# Editing a minibinder against an ESAT-6-like protein

The target was an ESAT-6-like protein from Lachnospiraceae bacterium.

Target sequence: MSEFSVKSAELRNKADALKNYCDSLQNERKNLLSAEQTLMKGFEGEAATAFDNEFKTFDGRMDTFKGIVEQYVIKLREQADAYDKADQDAVMRLSK

Starting binder: MTKEEREFLISAARVIAILLKILFFDFGDEDIEESLLSFDFSPIIKLFDAIESEEDKKEIFDEFDEKIGDDDKEFKKRARKALKTIFDELSEDE

Every structure and outcome here was computed, and no affinity was measured at the bench.

## E to V at position 7

We begin with E to V at binder position 7, which made no appreciable difference in silico. Glutamate and valine alike only grazed target A35, suggesting that little depended on this side chain. The starting design remained the running best.

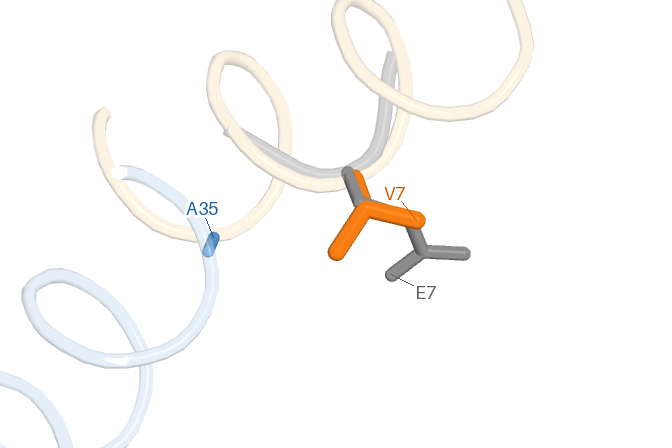
E to V at position 7 beside target A35, with the old side chain gray, the new one orange and target residues blue. Here and below, any dashes link polar atoms that lie close in one sampled model; the description keeps to bonds found in a majority of the models.

## E to I at position 4, F to P at 25, I to V at 44

This variant performed on a par with the running best in silico and was set aside. Binder I4 added target A35 to the glutamate's contacts with T38 and L39. P25 gave up the phenylalanine's hold on target K14, A17, L18 and Y21, while V44 hardly reached target F58. Gains and losses may have cancelled.

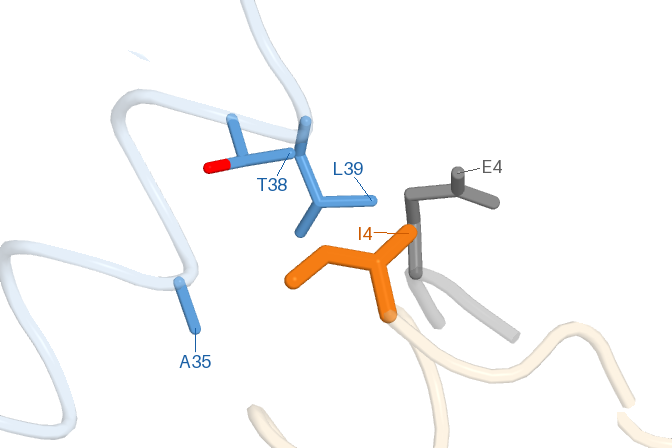
E to I at position 4, with target A35, T38 and L39.

## E to W at position 5, I to S at 18, D to S at 40

Together, these edits were expected to reduce affinity, and they were dropped. Binder W5 reached target L39, F43 and F51, but S18 kept only L25 from the isoleucine's contacts with target S24, L25 and E28. Position 40 stayed peripheral. Binder P43 also lost target F51 and E54, so no single cause stood out.

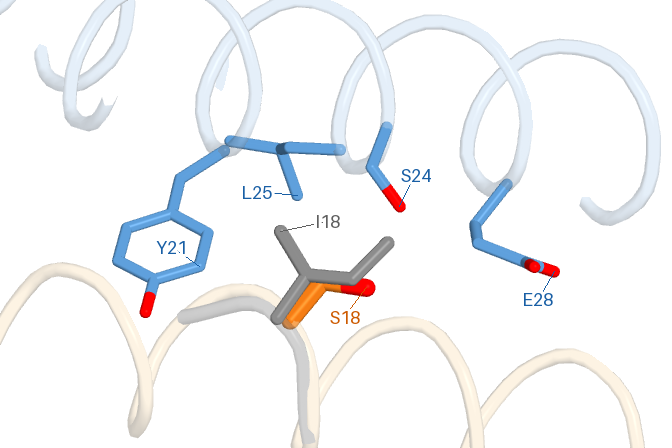
I to S at position 18, with target Y21, S24, L25 and E28.

## E to D at position 7, F to A at 8, L to F at 19

This combination underperformed the running best in silico. Look at binder F8, in the first helix: its ring had lain against target L32, A35, E36, L39, F51 and F55, whereas alanine reached only A35. F19 lost target L25, and D7 stayed marginal. Emptying the largely hydrophobic site around position 8 was a plausible cause, though this variant did not isolate it.

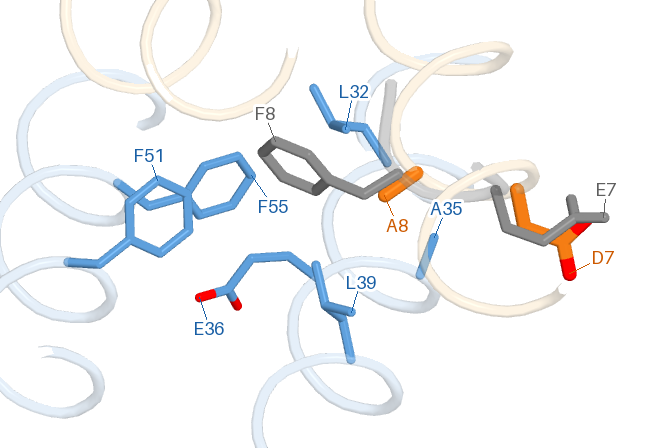
F to A at position 8 and E to D at 7, with target L32, A35, E36, L39, F51 and F55.

## E to F at position 5

On its own, E to F at position 5 was predicted to weaken binding. The ring met target L39 and F51, where glutamate had only brushed L39. But binder P43 lost F51, F41 lost target F58, and S38 lost its backbone hydrogen bond to target R61. The new ring may have displaced the binder's third helix, so an added contact can come at a price.

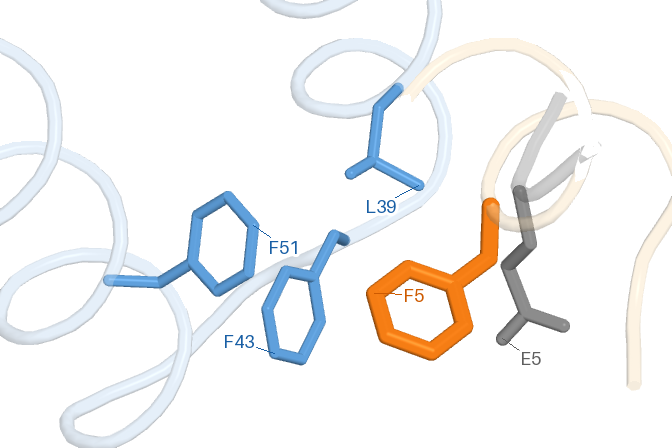
E to F at position 5, with target L39, F43 and F51.

## F to K at position 8

With F to K at position 8, predicted affinity fell sharply. The complex could not be modelled reliably, leaving no new contacts to read. A charged amine would presumably be a poor substitute for a ring among the target's leucines and phenylalanines.

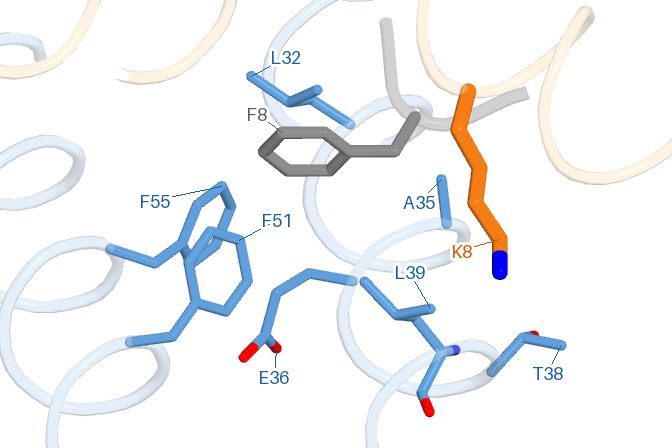
F to K at position 8, with target L32, A35, E36, T38, L39, F51 and F55.

## D to L at position 26, F to L at 39, D to G at 40

These edits left predicted affinity about level, and the running best stood. In the binder's loop, L26 traded a salt bridge to target K14 and a hydrogen bond to Y72 for nonpolar contact with L18 and Y72. Binder L39 touched target F58 and R61 instead of R61, M62 and F65. G40, like the aspartate, contributed little contact.

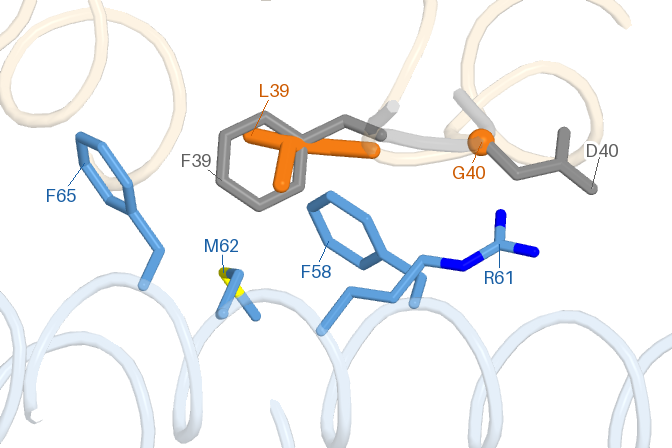
F to L at position 39 and D to G at 40, with target F58, R61, M62 and F65.

## F to S at position 8

F to S at position 8 underperformed by a wide margin in silico, again without a trustworthy pose. Serine is uncharged, so lysine's charge could not be the whole story. Alanine, lysine and serine all removed a large hydrophobic ring, which this site appeared to need.

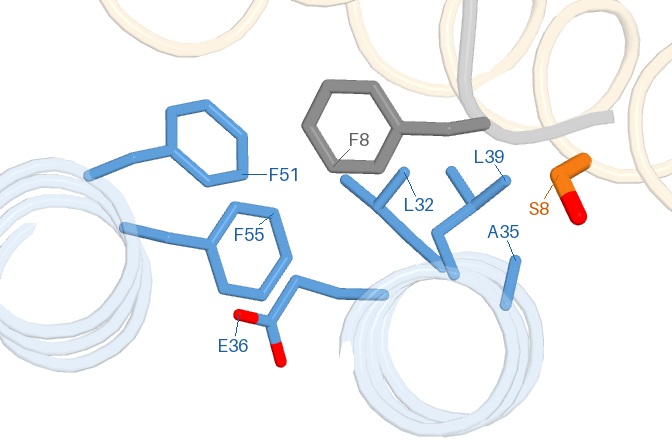
F to S at position 8, with target L32, A35, E36, L39, F51 and F55.

## F to Y at position 25

Little changed in silico with F to Y at position 25, and it was not kept. Tyrosine covered the same target residues, K14, A17, L18 and Y21, and its hydroxyl found no hydrogen bond to the target.

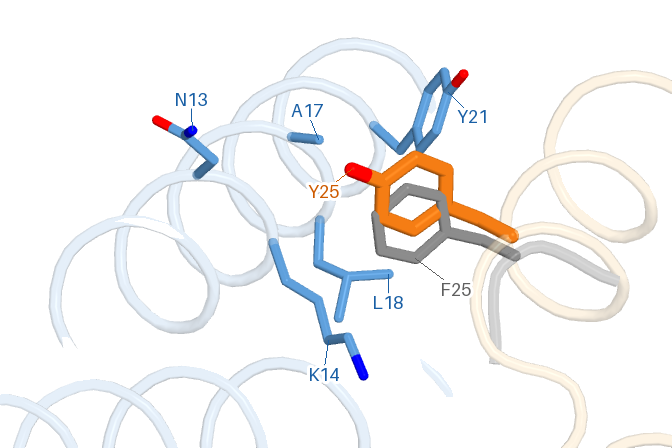
F to Y at position 25, with target N13, K14, A17, L18 and Y21.

## F to V at position 25, F to L at 39, L to I at 47

This variant outperformed the running best in silico and took its place, carrying all three edits forward. Binder V25 retained target K14, L18 and Y21, losing A17. Binder L39 retained target R61 and M62, losing F65. In the third helix, I47 settled against target L39 and F51, which leucine had only skimmed. That closer hydrophobic fit may have helped, but no edit was tested alone.

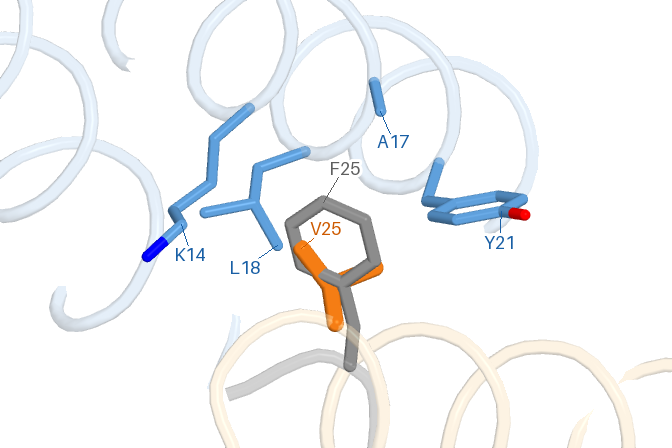
F to V at position 25, with target K14, A17, L18 and Y21.

## I to T at position 18, D to N at 26, I to V at 32

Against the new running best, these edits came out about even in silico and were not adopted. Binder T18 kept target Y21 and L25 and hydrogen-bonded to E28, perhaps offsetting its smaller size. N26 lost the polar links to target K14 and Y72, and V32 let go of target F65, V69 and Y72. Those contacts seemed dispensable here.

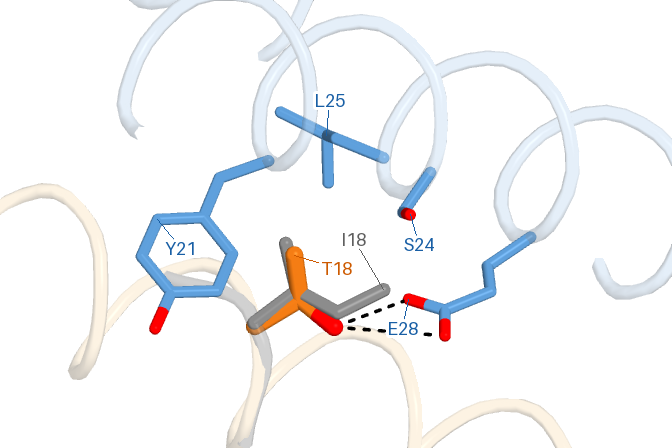
I to T at position 18, with target Y21, S24, L25 and E28.

## R to V at position 14

R to V at position 14 was expected neither to enhance nor to reduce affinity, so arginine stayed. Both side chains rested against target E28. The arginine had formed no salt bridge in the running best, which may explain why its charge was not missed.

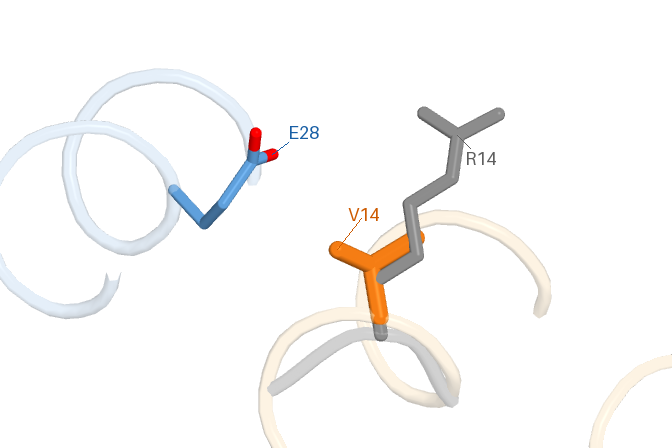
R to V at position 14, with target E28.

## V to I at position 15, D to N at 26, I to Y at 32

The result was another tie in silico, leaving the running best unchanged. Binder I15 added target L25 and R29 to the valine's contacts with E28, L32 and M62. Meanwhile, N26 again lacked the salt bridge, and Y32 found no lasting contact. Any benefit from the larger residue at 15 could have been masked.

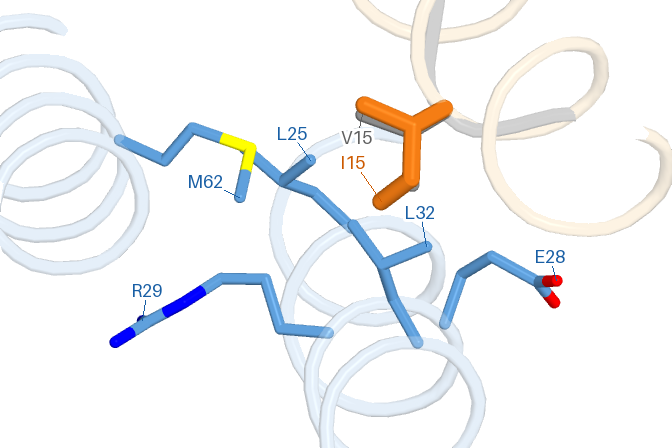
V to I at position 15, with target L25, E28, R29, L32 and M62.

## D to W at position 29

Predicted affinity held steady with D to W at position 29, and the edit was left behind. The aspartate, in the binder's second helix, had only brushed target Y72, and tryptophan did not engage the target consistently.

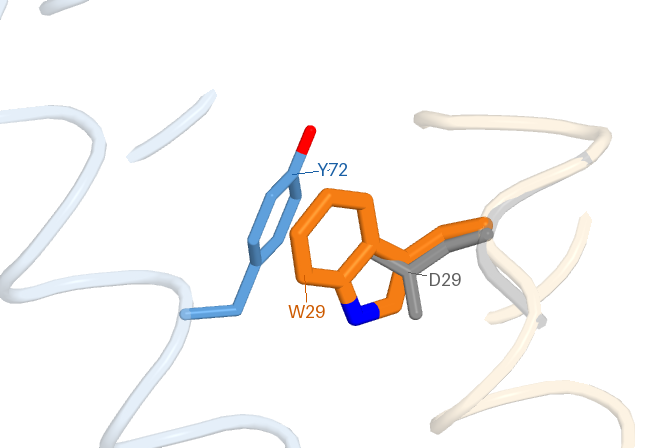
D to W at position 29, with target Y72.

## I to V at position 18, L to Q at 19, L to H at 36

This set underperformed the running best in silico. Binder V18 lost target E28, Q19 exchanged target L25 for M62 while keeping F65, and H36 stayed on F65. Binder D26 also lost its salt bridge. Placing polar groups against hydrophobic F65 may have been costly, though the effects could not be separated.

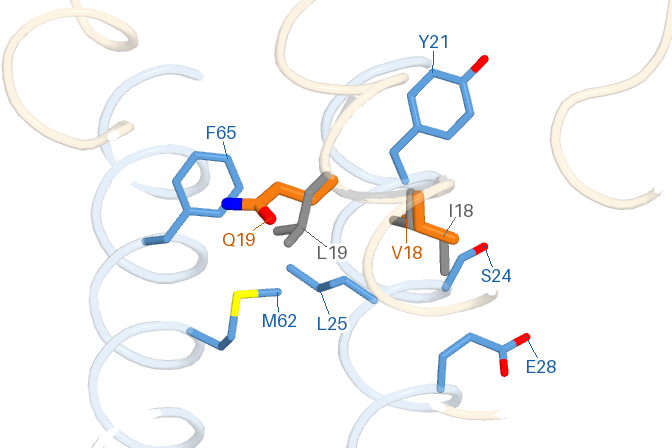
I to V at position 18 and L to Q at 19, with target Y21, S24, L25, E28, M62 and F65.

## D to F at position 31

D to F at position 31 was expected to enhance affinity, and this variant became the running best. Its own contacts hardly explained why: aspartate had grazed target I68, and phenylalanine merely grazed F65. Elsewhere, binder I22 gained target C22, L23 gained F65 and F27 gained Y72, while I32 lost F65 and V69. The benefit may have come indirectly, from a resettling of this end of the binder.

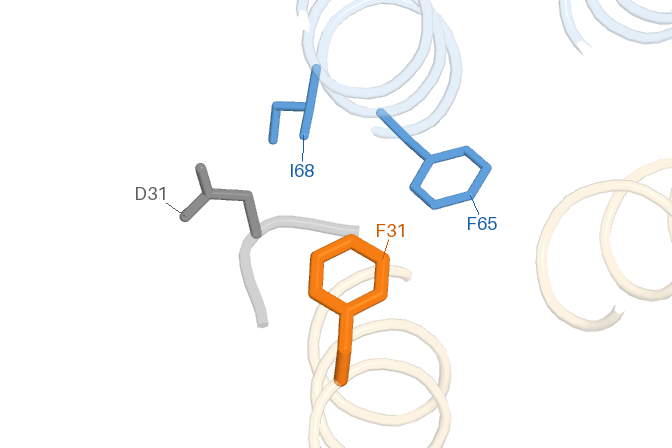
D to F at position 31, with target F65 and I68 and the old binder laid onto the new pose.

## E to D at position 5, D to S at 40, P to Y at 43

These edits were predicted to reduce affinity greatly and were discarded. Binder Y43 kept the proline's contacts with target F51, E54, F55 and F58 and added hydrogen bonds to the target's backbone, while D5 stayed marginal. However, the binder's backbone hydrogen bonds from positions 39 and 40 to target R61 disappeared. Replacing proline may have reshaped this stretch, but the contacts did not fully explain so large a drop.

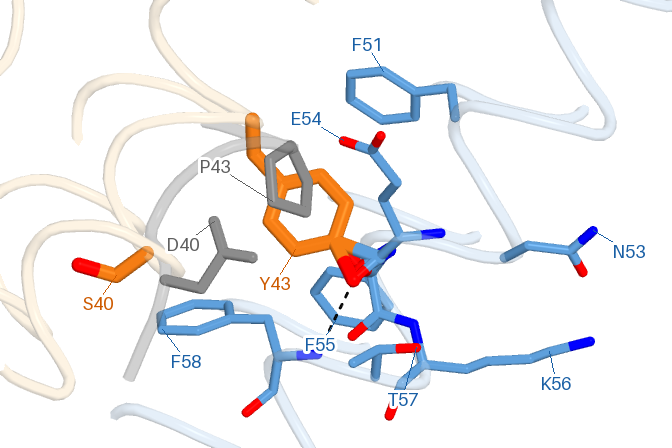
P to Y at position 43 and D to S at 40, with target F51, N53, E54, F55, K56, T57 and F58.

## What this target wants from a binder

The overall best design carried F to V at position 25, D to F at 31, F to L at 39 and L to I at 47. It outperformed the start in silico, with a confidently modelled interface.

Final binder: MTKEEREFLISAARVIAILLKILFVDFGDEFIEESLLSLDFSPIIKIFDAIESEEDKKEIFDEFDEKIGDDDKEFKKRARKALKTIFDELSEDE

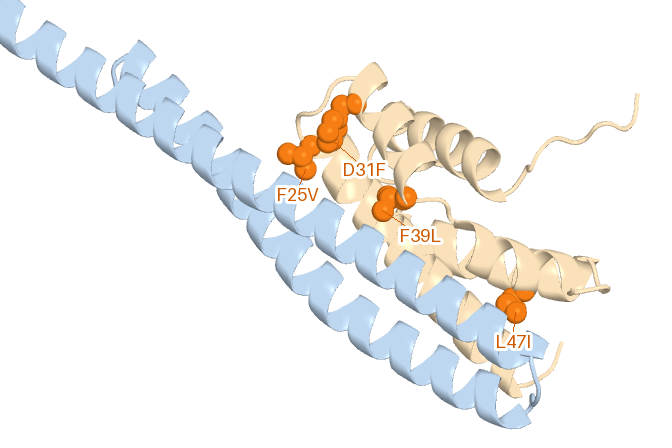
The final complex, with the target pale blue, the binder pale orange and the side chains that differ from the start as orange spheres.

The predictions favored a hydrophobic first helix laid along the target's helices. Its clearest requirement was a large nonpolar side chain, here phenylalanine, at position 8, against target L32, A35, L39 and F55. Binder V15, I18, L19 and I22 continued that surface across target Y21, L25, M62 and F65, and valine sufficed at 25. On the other flank, the favored design placed L39 by target R61 and M62, P43 by F51 and F58, and I47 by target L39 and F51. Phenylalanine was preferred to aspartate at 31, despite little direct contact.

Positions 7, 14, 26, 29 and 32 tolerated the substitutions tried. The predictions argued against small or charged residues at 8 and aromatic rings at 5. More tentatively, since the edits came in groups, they favored keeping leucine at 19 and proline at 43, and avoiding serine or valine at 18.